The site on this AAA family ATPase from a Deltaproteobacteria bacterium posed a mixed chemical problem. An exposed strand edge offered backbone hydrogen bonds, and a neighbouring helical surface offered a small nonpolar patch, but acidic side chains bordered both. A binder had to cover these surfaces without stripping water from carboxylates and leaving them unpaired.

Target sequence: MKILLTGPPGIGKTTVIQRTLKGIDLKAGGFFTQEMRREGRRIGFVLKTLEGEEGVLAHVDYKGKYRVGRYGVDLSLFEAMALPVLERALQEKEIIVIDEIGKMELLSQRFREVVIQILDQGQRHLLGVIHQKREPFADSIKKREDVEVTVVNYQNRDELPSQIIMRLKRQRG

Starting minibinder, 65 residues: MRLRARMYRRGAAIPDPASGRDYLNEAIFPADTPEERIRAFFARAARSKGLDPDDVVVDIEEIPD

Co-folded model of the target and the binder:
């Protein structure tokens, strides 16, 4: 089962994933991102893997080669941390988490290739977040018949975890 | 307890132009992470930056949760 959440920033997409993972007895691997804030302003993003690793993915003060909006992106850290955990999840985990398939992450061609590998296999679930706005790679994923894209909003976000849990349990039976 | 690991250029400290820090990369690992896995992470990060892993040093420090 391949489920990708989309919707505006701050609507609760990461929370839906976290609540879903708490309610299932499946081995999970992958990563998610968390905002960094200073004095109420978003200044960057931390990459956190489900294996407990952490690193700064992007920051307003990072002056490297890659940028998305006002954030410099540490692509070398992303690839060194995210790709091995996804490759291990493909070998060892029952559900793979990607939060998110977004503009920063899609700077990595290697990440694009791993995402396709995850989408093309049928043995492991995917629960992730995908960029809402138009982007050619993300748009091609949203058009796949084997991918369910769910828009998270205020009306559904509190019920989505239990709905996803129920569907995952049925697929085990 | 967790492990904070930082990769530096070997030799005299020169601030990283990208971050402005004296280290090139920093990552946090669980306390039970094997050192060889931490070193493999930074070998990949160094190569991704176009550096020879032999030209960097990794410093690992225990930190509170």
């Amino acid at each position: 089962m391949k489920i990708l959440l989309t919707g505006p920033p701050g609507i609760g997409k990461t929370t839906v994933i976290q609540r879903t993972l708490k309610g299932i007895d499946l081995k999970a691997g992958g990563f998610f991102t968390q905002e960094m804030r200073r004095e109420g302003r978003r200044i960057g993003f931390v990459l956190k893997t489900l294996e407990g690793e952490e690193g700064v993915l992007a920051h307003v003060d990072y002056k490297g080669k890659y940028r998305v909006g006002r954030y410099g992106v540490d692509l070398s850290l992303f690839e060194a941390m995210a790709l091995p955990v996804l490759e291990r999840a493909l070998q060892e985990k029952e559900i793979i988490v990607i939060d998110e398939i977004g503009k920063m992450e899609l700077l990595s061609q290697r990440f694009r290739e791993v995402v396709i590998q995850i989408l093309d296999q049928g043995q492991r679930h995917l629960l992730g977040v995908i960029h809402q706005k138009r982007e050619p790679f993300a748009d091609s994923i949203k058009k796949r018949e084997d991918v369910e894209v769910t828009v998270v909003n205020y009306q559904n976000r509190d019920e989505l975890p239990s709905q996803i849990i129920m569907r995952l349990k049925r697929q085990r039976g | 307890m967790r492990l904070r690991a930082r990769m530096y250029r070997r030799g005299a400290a020169i601030p990283d132009p990208a971050s402005g820090r004296d280290y090139l990369n920093e990552a946090i690992f669980p306390a039970d992470t094997p050192e060889e896995r931490i070193r493999a992470f930074f070998a990949r990060a160094a190569r991704s930056k176009g550096l020879d892993p032999d030209d960097v040093v990794v410093d690992i420090e225990e930190i509170p949760d």

All structures and binding outcomes here were computational estimates, and none was measured.

In the starting model, the binder's second strand paired with target Glu54, its first helix lay across target Ser76, Ala80, Met81 and Pro84, and a loop reached target Tyr62 and Lys63. Each round was made from, and compared with, the best sequence up to that point, called the working design.

## Round 1: A18I

The loop substitution A18I was expected to hurt binding. Like the alanine it replaced, binder Ile18 rested against target Tyr62 and shared a backbone hydrogen bond with Lys63. The larger side chain found no new partner, and the unchanged contacts did not explain the decline. Ala18 stayed.

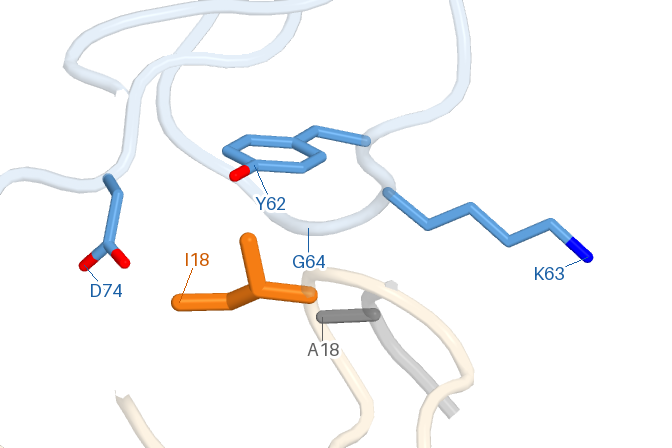
A18I is shown with the old side chain in gray, the new one in orange, and target Tyr62, Lys63, Gly64 and Asp74 in blue. Each close-up shows one of several predicted models, with close polar atoms joined by dashes; a bond that most other predictions lack is treated as absent in the text.

## Round 2: S19G

One position along the loop, S19G was inferior by the score and was dropped. Binder Ser19 had leaned on target Tyr62, whereas glycine made no lasting contact. Removing the side chain probably cost that small packing surface, and may also have loosened the loop.

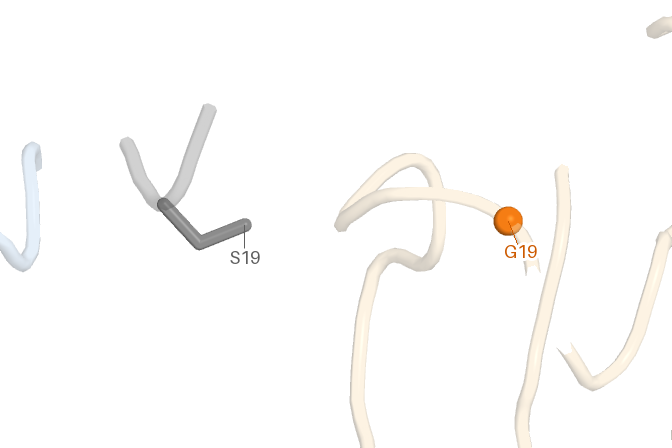
S19G is shown with the old binder laid onto the new pose and no target residue near enough to draw.

## Round 3: I28R

I28R, in the second strand, left the score about level, so isoleucine remained. Arginine preserved the backbone hydrogen bond to target Glu54 but gave up the packing against it, and binder Lys49 lost its hydrogen bond to target Ser76. No salt bridge appeared: placing a positive residue beside a glutamate was not enough to pair their charges.

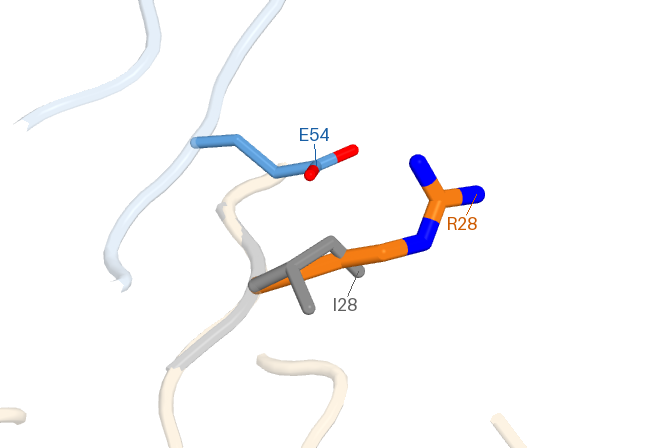
I28R is shown beside target Glu54.

## Round 4: N25F

N25F, on the same strand, was expected to hurt and was set aside. Binder Asn25 had hydrogen-bonded to target Asp74, while phenylalanine lay against Ser76 and Leu77 instead. The bond from binder Lys49 to target Ser76 again disappeared. The ring may have crowded this partly polar corner more than its packing could repay.

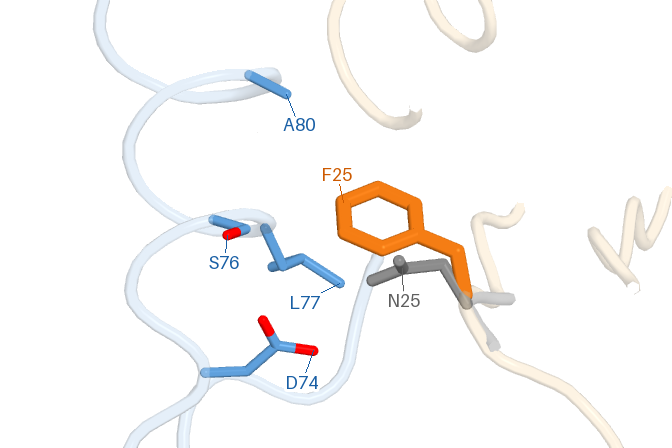
N25F is shown with target Asp74, Ser76, Leu77 and Ala80.

## Round 5: P30Y

P30Y, in the loop after the second strand, proved far inferior by the score. Binder Pro30 had sat against target Gly52, and with tyrosine the binder could not be placed reliably. A compact, rigid proline plausibly suited this close approach to the target backbone, though the uncertain pose could not confirm it. Proline was retained.

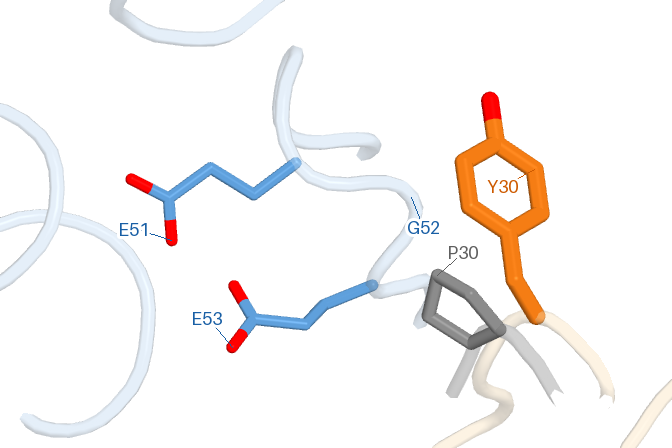
P30Y is shown near target Glu51, Gly52 and Glu53.

## Round 6: F29W

The second-strand substitution F29W was expected to hurt binding and was not kept. Tryptophan contacted target Glu53 as phenylalanine had, but neighbouring binder Ile28 lost its packing against target Glu54. The broader indole may have disturbed the fit along the strand edge.

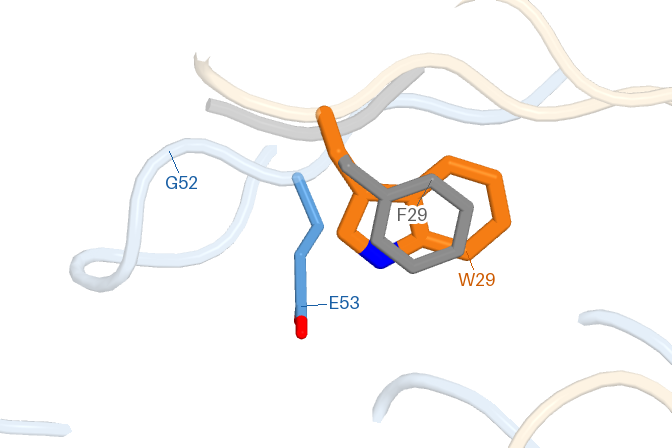
F29W is shown next to target Gly52 and Glu53.

## Round 7: I28T

I28T was superior by the score and entered the working design. Threonine held the backbone hydrogen bond to target Glu54 without isoleucine's packing. Binder Arg2 gained a hydrogen bond to the backbone of target Gly52, while binder Arg44 lost one to the backbone of target Ala80. Threonine has the beta branching that favors strands but is smaller and more polar, which perhaps suited this acidic edge.

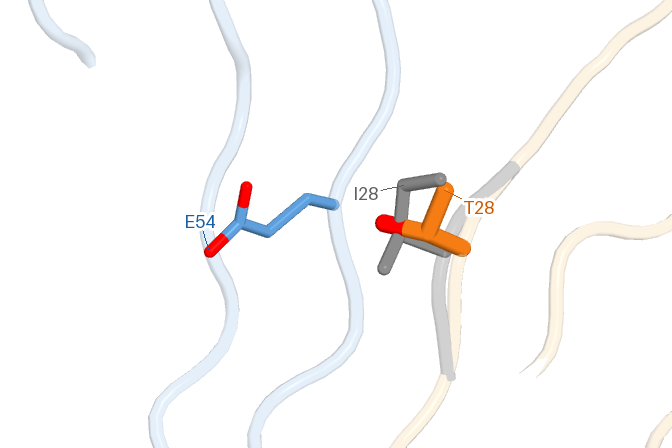
I28T is shown alongside target Glu54.

## Round 8: A18I+T28Y

Combining loop and strand substitutions in A18I+T28Y was expected to hurt greatly. Both backbone hydrogen bonds, to target Lys63 and Glu54, survived, but binder residue 18 no longer lay against target Tyr62. Binder Arg2 lost its bond to target Gly52, and binder Arg44 recovered its bond to target Ala80. Since A18I had been unfavorable alone, the decline could not be assigned wholly to tyrosine. Neither was kept.

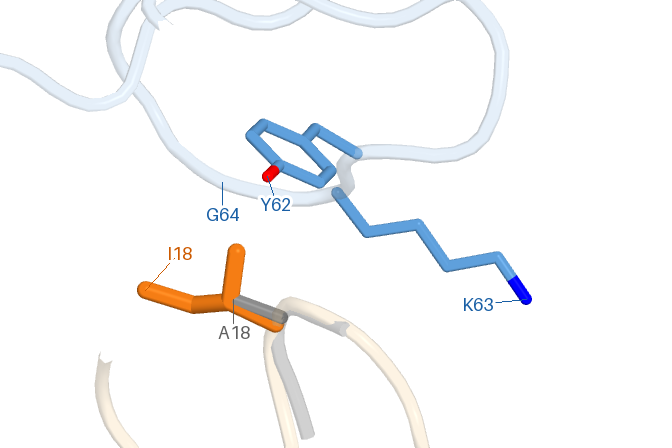
The A18I half of the pair is shown with target Tyr62, Lys63 and Gly64.

## Round 9: F29L+F41Y

F29L+F41Y, spanning the second strand and first helix, scored as far inferior and was discarded. Binder Phe29 had covered target Glu53, and binder Phe41 had covered target Ala80 and Met81, but the variant gave no dependable pose. A tyrosine hydroxyl could be costly to bury on that nonpolar patch, although its effect was not separated from leucine's.

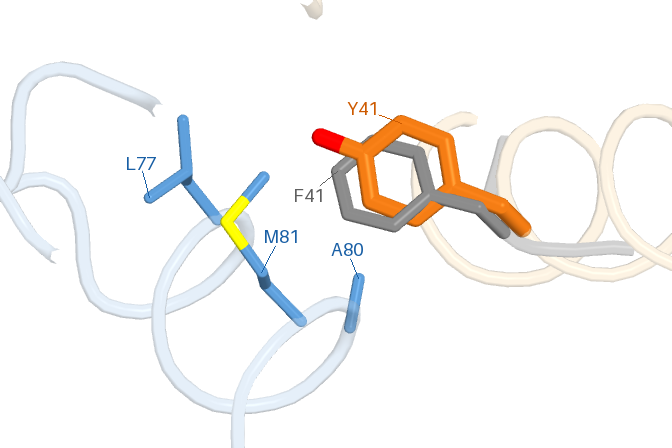
F41Y is shown with target Leu77, Ala80 and Met81.

## Round 10: P17F+R44K

P17F+R44K, in the loop and first helix, was expected to hurt severely. Binder Pro17 had only grazed target Lys63, while binder Arg44 had stretched across target Ala80 and Pro84. Afterwards the arrangement of the complex was uncertain. Lost loop rigidity or altered helix packing could have been responsible, and both substitutions were dropped.

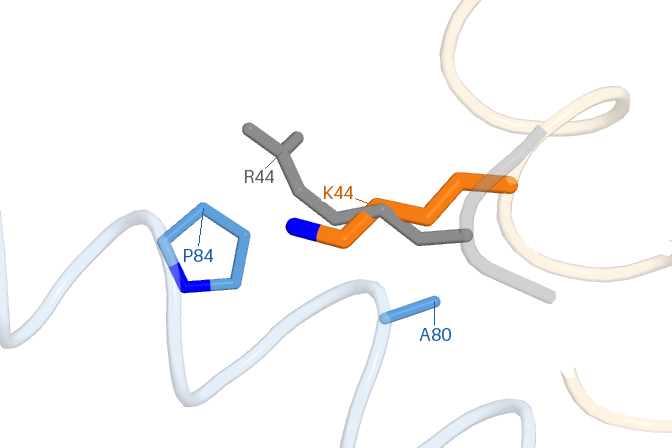
R44K is shown beside target Ala80 and Pro84.

## Round 11: N25Y+F29P

With N25Y+F29P in the second strand, the design was far inferior by the score and went no further. The original residues had supplied a hydrogen bond to target Asp74 and packing against Glu53, and the variant had no trustworthy placement. Proline lacks an amide hydrogen and could have distorted the strand, while tyrosine resembled the phenylalanine already disfavored at binder position 25.

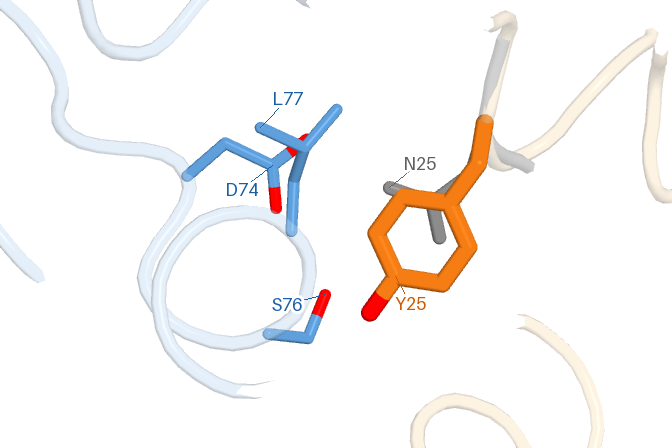
N25Y is shown near target Asp74, Ser76 and Leu77, with the variant laid onto the earlier design's pose.

## Round 12: F29Y

F29Y alone was expected to hurt by a wide margin. The ring still met target Glu53, and binder Arg44 regained its hydrogen bond to the backbone of target Ala80, so the contacts did not account for the loss. A poorly accommodated hydroxyl was one possibility. Phenylalanine stayed.

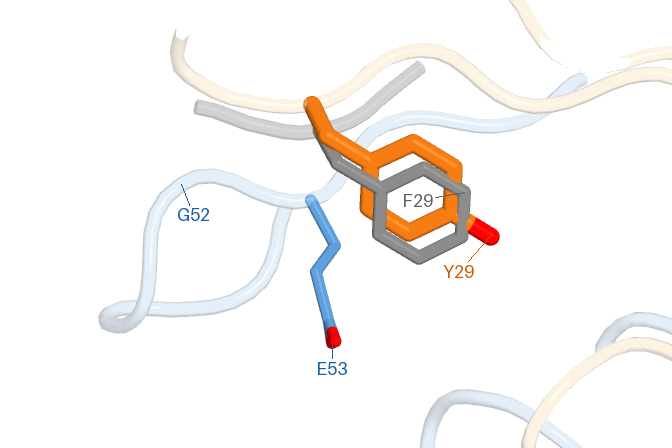
F29Y is shown with target Gly52 and Glu53.

## Round 13: N25I

N25I was expected to help and joined I28T in the working design. The hydrogen bond to target Asp74 disappeared, and isoleucine merely brushed Asp74, Ser76 and Leu77, while binder Ser48 gained a hydrogen bond to target Ser76. Asparagine's bond was therefore dispensable in the model. A beta-branched side chain may have supported the strand without the bulk of an aromatic ring.

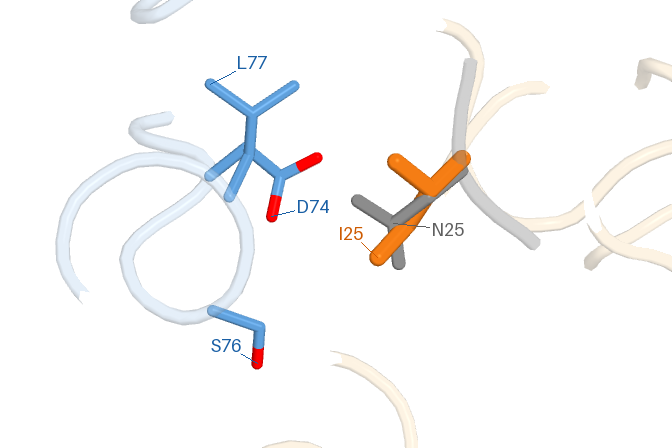
N25I is shown among target Asp74, Ser76 and Leu77.

## Round 14: F29M

F29M made little difference to the score and was not carried forward. Methionine maintained the contact with target Glu53. Binder Ile25 and Arg37 gained packing against target Leu77 and Arg88, respectively, and binder Arg44 formed a salt bridge with target Glu87, while binder Ser48 lost its bond to target Glu79. A flexible nonpolar chain apparently could stand in for the ring, but the added contacts brought no net predicted benefit.

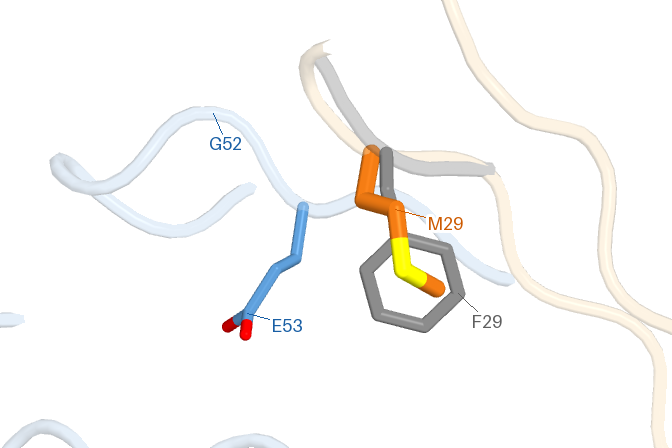
F29M is shown beside target Gly52 and Glu53.

## Round 15: R44D+S48R

The first-helix pair R44D+S48R was superior by the score, and both entered the working design. Binder Asp44 only skimmed target Pro84, giving up arginine's packing there and on Ala80. Binder Arg48 exchanged serine's hydrogen bonds to target Ser76 and Glu79 for packing against Pro84, a salt bridge with Glu87 and a backbone hydrogen bond to Arg110.

Elsewhere, binder Arg2 and Arg21 settled against target Glu54 and Tyr62, respectively, and binder Lys49 gained a hydrogen bond to target Ser76. Binder Ala18 released target Tyr62 and Lys63, and binder Arg37 lost a salt bridge to target Glu51. Such scattered changes suggested that the binder had shifted. The new charge pair was a plausible contributor, but neither substitution was tested alone.

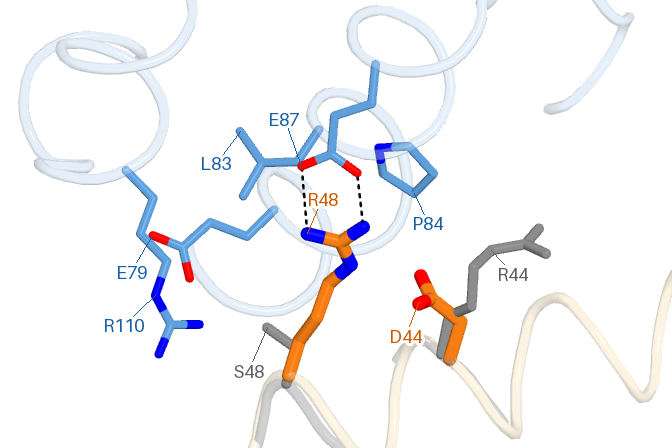
R44D+S48R is shown with target Glu79, Leu83, Pro84, Glu87 and Arg110, with the old binder laid onto the new pose.

## Round 16: A13G

The loop substitution A13G was expected to be roughly neutral. Neither alanine nor glycine held a steady contact with the target, consistent with a position outside the interface. Alanine was retained.

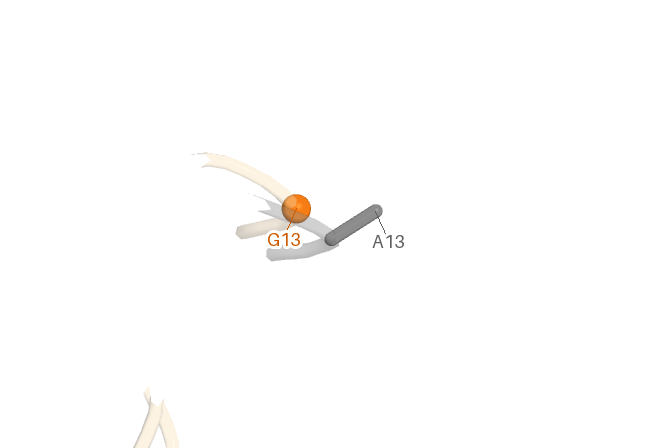
A13G is shown with no target residue close enough to draw.

## The resulting design

The best design came from round 15, carried N25I+I28T+R44D+S48R, and was far superior to the start by the score, with a confidently predicted interface.

Final sequence: MRLRARMYRRGAAIPDPASGRDYLIEATFPADTPEERIRAFFADAARRKGLDPDDVVVDIEEIPD

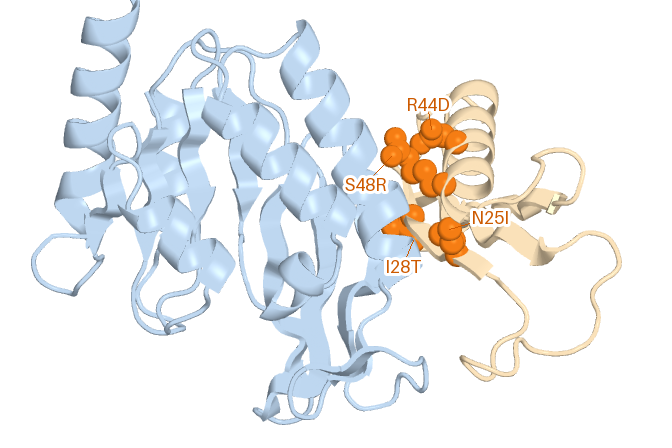
The whole final complex is shown with the target in pale blue, the binder in pale orange, and side chains that differ from the start as orange spheres.

## What the predictions favored

Along target Gly52 to Glu54, the predictions favored a closely fitted strand, with a small, polar threonine at binder position 28 pairing through its backbone, phenylalanine or methionine at 29, and proline at 30. Binder Arg2 added a salt bridge to target Glu54. Near target Ser76, binder position 25 did best with a branched aliphatic side chain.

On the binder's helix, Phe41 covered target Ala80 and Met81, Arg48 (favored together with Asp44) reached target Glu87, and Lys49 hydrogen-bonded to target Ser76. In the binder's loop, Ser19 and Arg21 met target Tyr62, and Arg21 also paired with target Asp74. The pattern was a compact nonpolar contact with arginines reaching the surrounding acids.

Within the binder, the predictions disfavored phenylalanine at 25, tryptophan or tyrosine at 29, tyrosine at 30, isoleucine at 18 and glycine at 19. Tyrosine at 25, 28 or 41, leucine or proline at 29, phenylalanine at 17 and lysine at 44 appeared only in unfavorable pairs, so their individual costs remained unresolved.